# Reshaping a minibinder against a YqaJ-like recombinase domain protein

The target is a bacterial protein containing a YqaJ-like recombinase domain, and the sequence used may be just one domain of it. Its binding site combines an exposed β-strand with neighbouring helices.

Target sequence: MKFEIENITGRKPLADYPWRSEVDRLLNWLVNKDSHIQAFCFDLIMSAAYIDASSGIEKSIEQCNSINEKYNSHIGFINLCSPCFTNKEIWAYQKAVKPQSGTLGKLSSEVILRFVEKLYPQITEVIAVGGSETADAVLTHKDGMVILAEVKSAPLLTYPFLFKLPESCLKGEHEKVVITSSQLRACDSAIFLHGIGSIDLGKVGGDLWPFKPLIDFFVDEVNMPLIHHCINEWLSAKDAYTKKDRQNRMYYLANASGSPPKIAKDRDGWPKSESISDGKTSAGMDRTDDIKKGIYQTLKIGTHVKSDASVKTAIISNLPAYRHGNEYVSPFINMLWGLEEDIADLNGQKAILSENLRRAFDFIITLEEPILRDINL

Starting binder: SYSFSLKSKKSSSPLFIFFKFTDDDPDFDRPTYLIFFNEDGEEVGEVDLSKAKSVDEIFDLILDALSSIEF

Modelled complex:
Amino acid sequence: MKFEIENITGRKPLADYPWRSEVDRLLNWLVNKDSHIQAFCFDLIMSAAYIDASSGIEKSIEQCNSINEKYNSHIGFINLCSPCFTNKEIWAYQKAVKPQSGTLGKLSSEVILRFVEKLYPQITEVIAVGGSETADAVLTHKDGMVILAEVKSAPLLTYPFLFKLPESCLKGEHEKVVITSSQLRACDSAIFLHGIGSIDLGKVGGDLWPFKPLIDFFVDEVNMPLIHHCINEWLSAKDAYTKKDRQNRMYYLANASGSPPKIAKDRDGWPKSESISDGKTSAGMDRTDDIKKGIYQTLKIGTHVKSDASVKTAIISNLPAYRHGNEYVSPFINMLWGLEEDIADLNGQKAILSENLRRAFDFIITLEEPILRDINL
Amino acid sequence: SYSFSLKSKKSSSPLFIFFKFTDDDPDFDRPTYLIFFNEDGEEVGEVDLSKAKSVDEIFDLILDALSSIEF
Repeated sequence: MKFEIENITGRKPLADYPWRSEVDRLLNWLVNKDSHIQAFCFDLIMSAAYIDASSGIEKSIEQCNSINEKYNSHIGFINLCSPCFTNKEIWAYQKAVKPQSGTLGKLSSEVILRFVEKLYPQITEVIAVGGSETADAVLTHKDGMVILAEVKSAPLLTYPFLFKLPESCLKGEHEKVVITSSQLRACDSAIFLHGIGSIDLGKVGGDLWPFKPLIDFFVDEVNMPLIHHCINEWLSAKDAYTKKDRQNRMYYLANASGSPPKIAKDRDGWPKSESISDGKTSAGMDRTDDIKKGIYQTLKIGTHVKSDASVKTAIISNLPAYRHGNEYVSPFINMLWGLEEDIADLNGQKAILSENLRRAFDFIITLEEPILRDINL
Repeated sequence: SYSFSLKSKKSSSPLFIFFKFTDDDPDFDRPTYLIFFNEDGEEVGEVDLSKAKSVDEIFDLILDALSSIEF
């Protein structure tokens, strides 16, 4: 059966968010940067997208006296208060702020697909597919190859946002502040980057906040020494996550599973049943359920398009399966498969022509350590 | 053995899996039966997927079969 892209229902261009042009500006800067810088910037953009998509953030801001002299409150996306943890070595609880779960997946998919579209120069078009049984995305290659992809992405780290609020809004350490949305828009803000401290982002009500001021900072080469320090902390978090190294404090800042450690059990304000992050959250495509569904779907797609060699299959993510890849991905990397009807009897032995074989997946397209089989994307 | 390349490329350890599909199952064009072959073209195993009720079960059956096969 010949594949025709026009037969895929639910095709749509990537969403045209107000911040799109700023993310494109960051991506232009990223084109020739190392893969770990690209992956770190994915996490930055995801934190910006999270706060932008969260309604009522003024109702979730908590006072924190452990930030610095300028900023007195924050919002974070994990239950561990990062300024208390990184600056004071205190295991303070901060209730995570999150968009609705459906919005999280959509944002993550939209952001990684924009990264792929810009950072893979042979890809001429990326189309999202909503509600389709076929794939999550369709990529068109300059040579006419079509890639049908499953998208599985999640940040390794998230970064909290900081605010300088009037004293009258503050109700006590780790307490929710009292401020209106209109008042908050006039307040100075920053992002807390675990390796640096804070980077000023100007007023909350500023133009294209938080994207524009954040991206202005990161594309300015004068800031490269500070940026390298932050990336080193991100790499430390990746290593700790990958190795499950709980002796490295960055482990607990990763979007990893788990309760606070035993040493932290007597912490002020930590609800007994709360974890630092959801036990089923993982970085990139590293959630075992996502790996299984992704590989199953690439096999299923492959059977539908088997006769069309110009159609390839992929899984797209920001990061590969660093914890579970050896168990759940590696057995499939060199797998070749065919259909029973492709089997022939050649001199008394069952055989299949190599042209009738497909891989379990042709690509794993990631910002770090992709599997591209020596094909230029 | 010659099923992956008639022109004989570098040796590797690929596993050949042949899917059989039930054309009558409109929910999935999913595999219901797999046959595993080694590099010499010898059948080394098979697995029946027809009773699997989830993607998770299908994946685990394939992975278990891959782990149990002698090459």

All structures and effects described here were computed by a structure prediction model, and none was measured.

The binder had 71 residues, so every higher number belongs to the target. Its first strand paired with the backbone of target Leu336, Gly338 and Glu340, while its helix lay against Lys292, Tyr296, Tyr328 and Phe332. Each candidate was made from the current lead, initially this design, and compared with it.

## Candidate 1: P14Y, F37K and F59Y

The predicted effect was negative. Binder Pro14 had grazed the target strand, Phe37 had rested on Ile343 and Lys350, and Phe59 had sat among the target's helices. No reliable pose emerged, so the responsible replacement could not be identified.

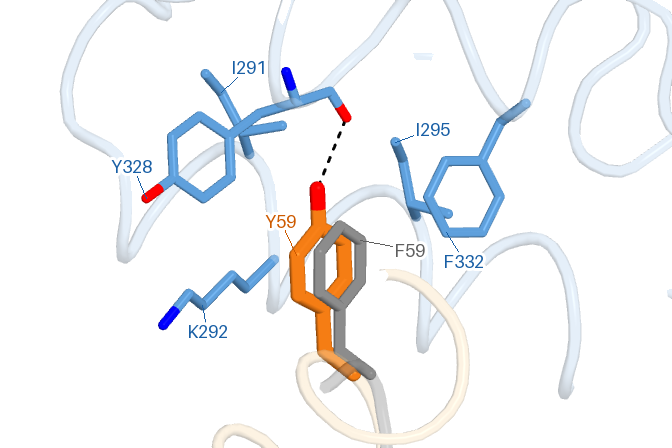
F59Y near target Lys292, Tyr328 and Phe332, with the old side chain gray, the new one orange and target residues blue. These views use one predicted model apiece and draw its polar contacts as dashes; the text goes by what most predictions agree on, which may be fewer bonds.

## Candidate 2: I17L, K20T and D27L

These replacements were predicted to be tolerated, without benefit, and were not kept. In the binder's first strand, Leu17 met Gly338 and Leu339 but lacked isoleucine's backbone hydrogen bonds, and Thr20 let go of Glu340. Binder Leu66 gained contact with Met335, perhaps compensating, while Leu27 only brushed His304.

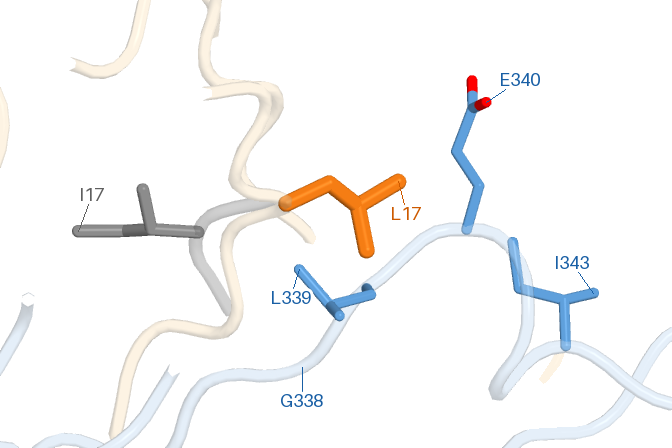
I17L near target Gly338 and Leu339, with the old binder laid onto the new pose.

## Candidate 3: Y2L, F4Y and D27V

The predicted effect was neutral, leaving the current lead in place. Near the binder's N-terminus, Leu2 settled against Leu346 and Tyr4 against Ala351 and Ile352, firming up marginal contacts. Val27 made no steady contact, and binder Phe19 lost its backbone bond to Glu340.

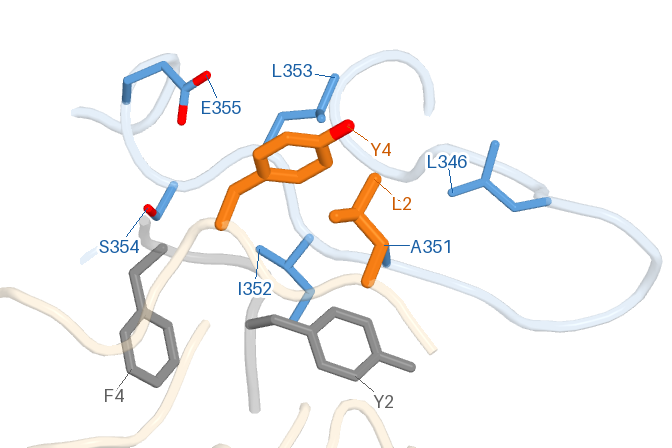
F4Y and Y2L near target Leu346, Ala351 and Ile352, with the old binder laid onto the new pose.

## Candidate 4: D56E and I62F

This pair was predicted to be damaging. In the binder's helix, Asp56 had formed a salt bridge with Lys292, and Ile62 had touched Phe332. Glutamate preserves the charge, so crowding by the new ring is a plausible cause, though no dependable pose was available to check it.

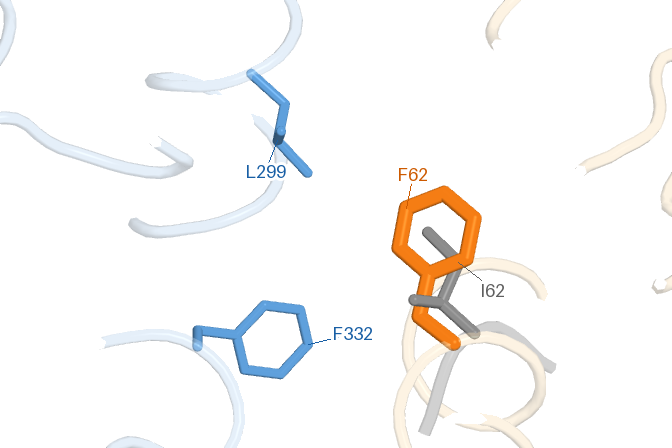
I62F beside target Leu299 and Phe332.

## Candidate 5: F37E and D60Y

Here the predicted effect was strongly negative, and the pose uncertain. F37E put a charge where the binder's second strand had met hydrophobic Ile343, and D60Y removed the helix carboxylate paired with Lys292. Either could have been costly.

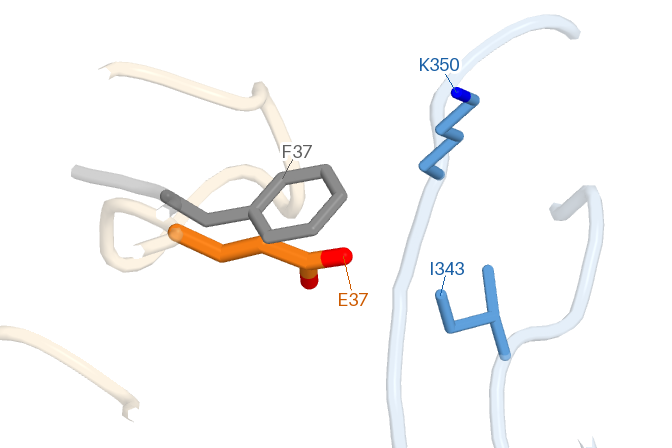
F37E near target Ile343 and Lys350, with the variant laid onto the earlier pose.

## Candidate 6: S3R and F59Y

Predicted to be advantageous, this candidate became the current lead. Binder Tyr59 retained the ring's contacts with Lys292, Ile295, Tyr328 and Phe332 and added a hydrogen bond to the Tyr328 backbone. Leu63 also reached target Phe332. Arg3, like serine, hardly met the target, making the added hydroxyl the likelier contributor.

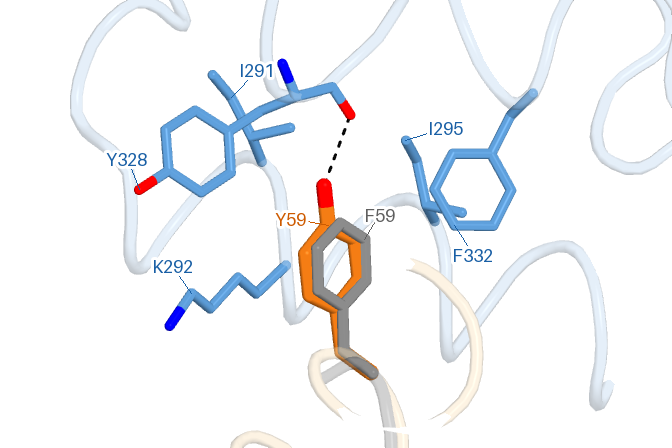
F59Y among target Lys292, Ile295, Tyr328 and Phe332.

## Candidate 7: Y59F and L63V

The two helix replacements had a negative predicted effect. Binder Phe59 gave up the hydrogen bond, and the shorter Val63 kept Phe332 but no longer reached Tyr328 or Pro331. Both losses may have loosened the helix's fit.

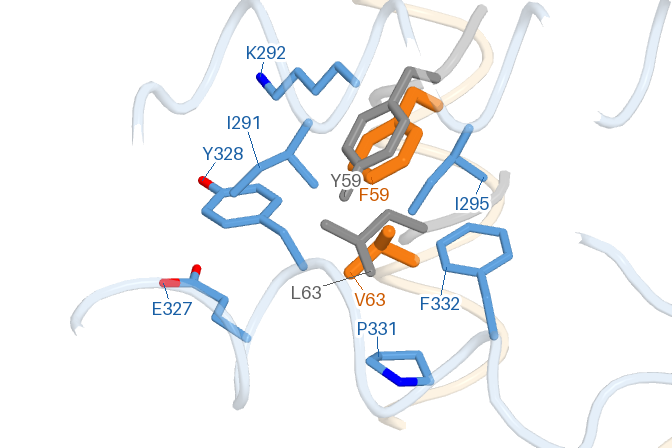
Y59F and L63V facing target Tyr328, Pro331 and Phe332.

## Candidate 8: K9Y, F18I and D56I

The predicted effect was positive, and all three replacements were carried forward. Binder Tyr9 found Leu336 from a loop position that had lacked a steady partner. Ile18 kept phenylalanine's contacts with Gly338 and Ile352, adding Leu339, Glu340 and Ile343.

In the helix, Asp56 had sat near the like-charged target Asp289, whereas Ile56 nestled against Asp289, Lys292 and Lys293. Lysines offer long hydrocarbon stems, so a nonpolar neighbour can suit them. Reduced repulsion and broader packing may both have helped.

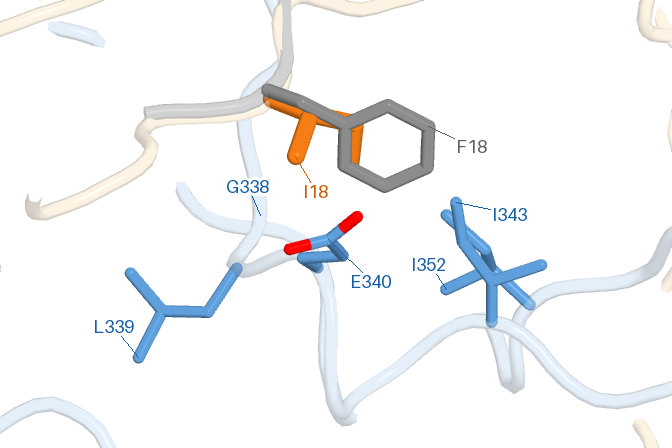
F18I beside target Leu339, Glu340, Ile343 and Ile352.

## Candidate 9: I18V and I58M

This combination was predicted to be tolerated but did not displace the current lead. Binder Val18 held Leu339, Glu340 and Ile343 while losing Gly338 and Ile352, and Met58 leaned on Tyr296 as isoleucine had. Both positions apparently allowed some hydrophobic variation.

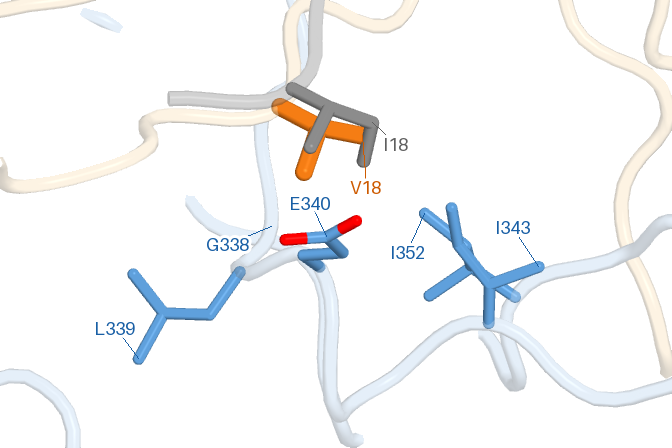
I18V near target Leu339, Glu340 and Ile343.

## Candidate 10: K7N, D29L and I62Y

These changes were predicted to be severely damaging. Binder loop residue Asp29 had made a salt bridge with Lys300 and a backbone hydrogen bond to Tyr296, and Leu29 made neither. Tyr62 added Leu299 to its Phe332 contact, but may have been too bulky or polar there. Position 7 had no steady partner either way.

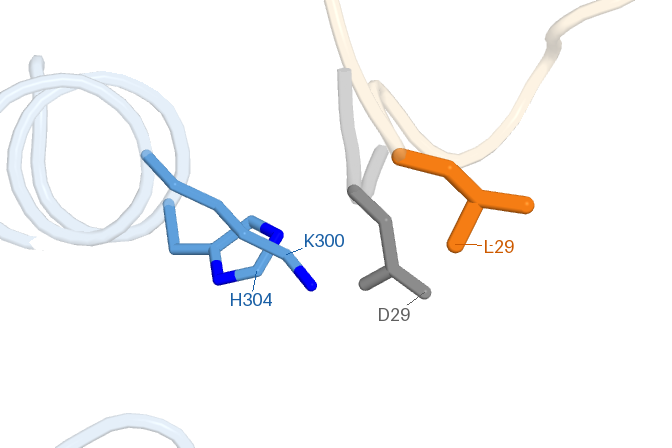
D29L near target Lys300 and His304.

## Candidate 11: I17M, F19L and F28Y

A positive predicted effect made this the current lead. Binder Met17 preserved the strand pairing and touched Trp337 as well as Met335, while the smaller Leu19 kept Trp337 but released Leu299 and Met335.

In the loop, Phe28 had offered only a backbone bond to His304. Tyr28 lay against Thr303 and Leu339, with a backbone bond to Thr303 and a hydrogen bond to Glu341. Binder Asp27 and Asp29 now bonded to His304, although the Lys300 salt bridge disappeared. The loop's new contacts may explain the gain, but no replacement was tested alone.

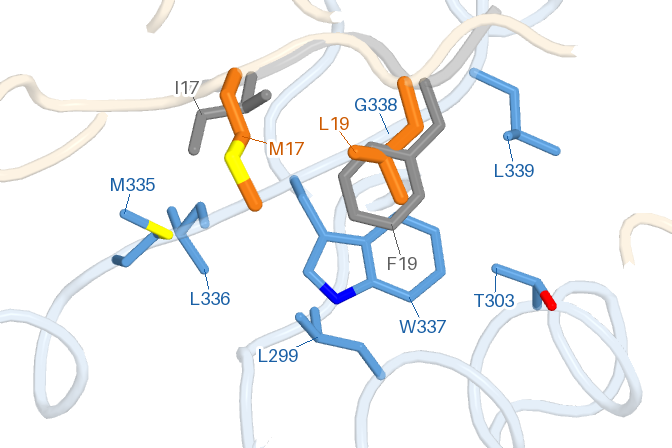
F19L and I17M around target Leu299, Met335 and Trp337.

## Candidate 12: Y28F, V55Y and L63N

The predicted effect was negative. Without the hydroxyl, binder Phe28 lost Thr303, Leu339 and Glu341. Asn63 bonded to the Glu327 backbone but left Tyr328, placing a polar group on a hydrophobic patch. Tyr55 kept valine's partners, so positions 28 and 63 seemed the likelier causes.

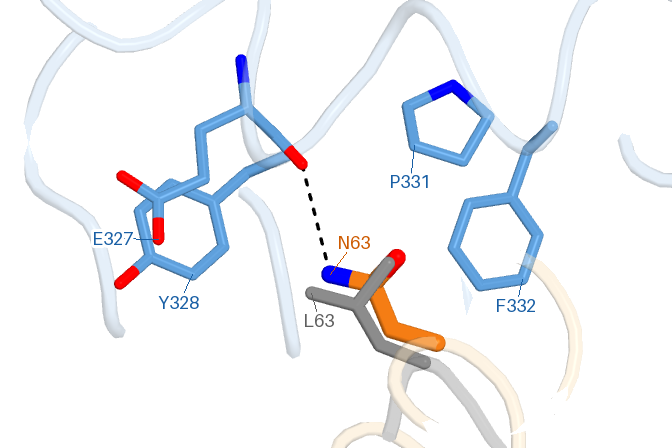
L63N beside target Glu327, Tyr328, Pro331 and Phe332.

## Candidate 13: S5D, K10D and F21Y

This set of loop replacements was predicted to be damaging. Binder Asp5 gained backbone bonds with Ser354, Tyr21 added a hydrogen bond to Thr303, and position 10 stayed free. Tyr28 lost its own bond to Thr303, but the contacts did not clearly explain the decline.

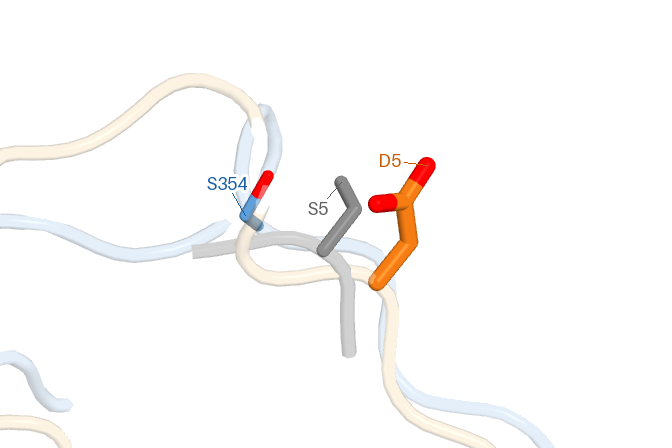
S5D next to target Ser354.

## Candidate 14: S5D and S8D

The two aspartates had a negative predicted effect. Binder position 5 merely grazed Ile352 instead of Ser354, and position 8 remained unengaged. Contacts offered little explanation, although this and the previous candidate both made the N-terminal loop more acidic.

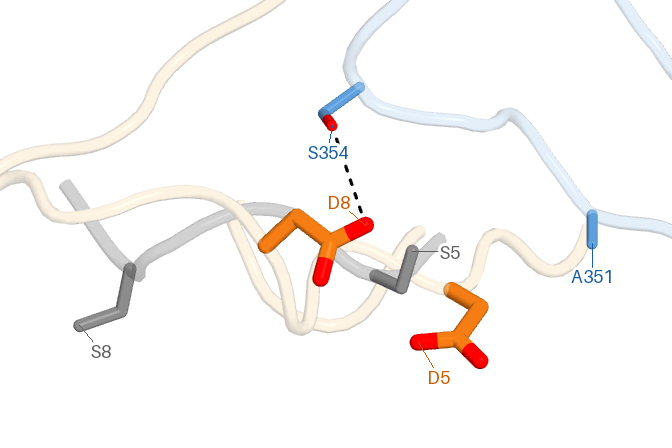
S5D and S8D with target Ala351 and Ser354, the old binder laid onto the new pose.

## Candidate 15: I18N and K20E

The predicted effect was strongly negative. Polar Asn18 abandoned most of the packing that isoleucine had given the binder's strand, and Glu20 replaced a salt bridge to target Glu340 with a like charge. The pose shifted, probably reflecting these losses, and the loop's backbone bonds to Thr303 and His304 broke.

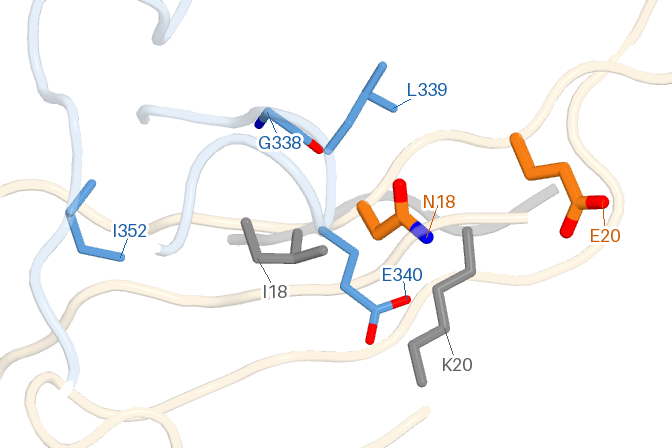
I18N and K20E near target Gly338, Leu339, Glu340 and Ile352.

## Candidate 16: Y9K, I18F and L19F

Restoring these starting residues was predicted to be highly damaging. Binder Lys9 lost tyrosine's faint contact with Asn334. Phe18 left Glu340 but reached Ile343 and Leu357, and Phe19 gained Leu299 and a backbone bond to Glu340. Elsewhere, binder Phe16 lost Ile352 and Asp29 its bond to His304. The larger rings may have disturbed their neighbours, though the contacts did not account for so large a drop.

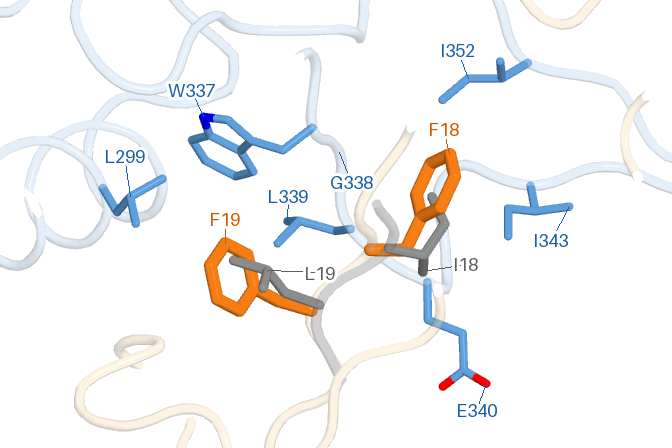
I18F and L19F near target Leu299, Trp337, Glu340 and Ile352.

## The final design

Candidate 11 was the best overall, carrying S3R, K9Y, I17M, F18I, F19L, F28Y, D56I and F59Y. Relative to the start, the predicted effect was strongly positive, and the interface was modelled with confidence.

Final binder: SYRFSLKSYKSSSPLFMILKFTDDDPDYDRPTYLIFFNEDGEEVGEVDLSKAKSVIEIYDLILDALSSIEF

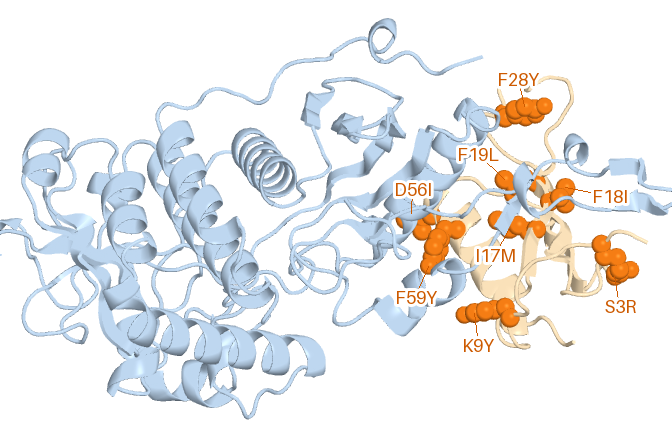
The final complex, with the target pale blue, the binder pale orange and side chains that differ from the start as orange spheres.

## What this target wants from a binder

The predictions favored a strand paired with target Leu336 and Gly338 through binder positions 15, 17 and 19. Its preferred side chains were hydrophobic but nonaromatic at 17 to 19, followed by Lys20 opposite target Glu340. In the adjoining loop, they favored Tyr28 reaching target Glu341 and polar Asp29 beside His304.

On the binder's helix, the favored pattern was nonpolar Ile56, Tyr59 bonded to the target backbone, Asp60 paired with Lys292, and aliphatic residues at 62, 63 and 66 around Phe332.

Because replacements came in groups, the warnings are inferences. The predictions argued against charge at binder position 37, aromatic rings at 62, shorter or polar residues at 63, a polar residue at 18, and added acids at 20 or in the N-terminal loop.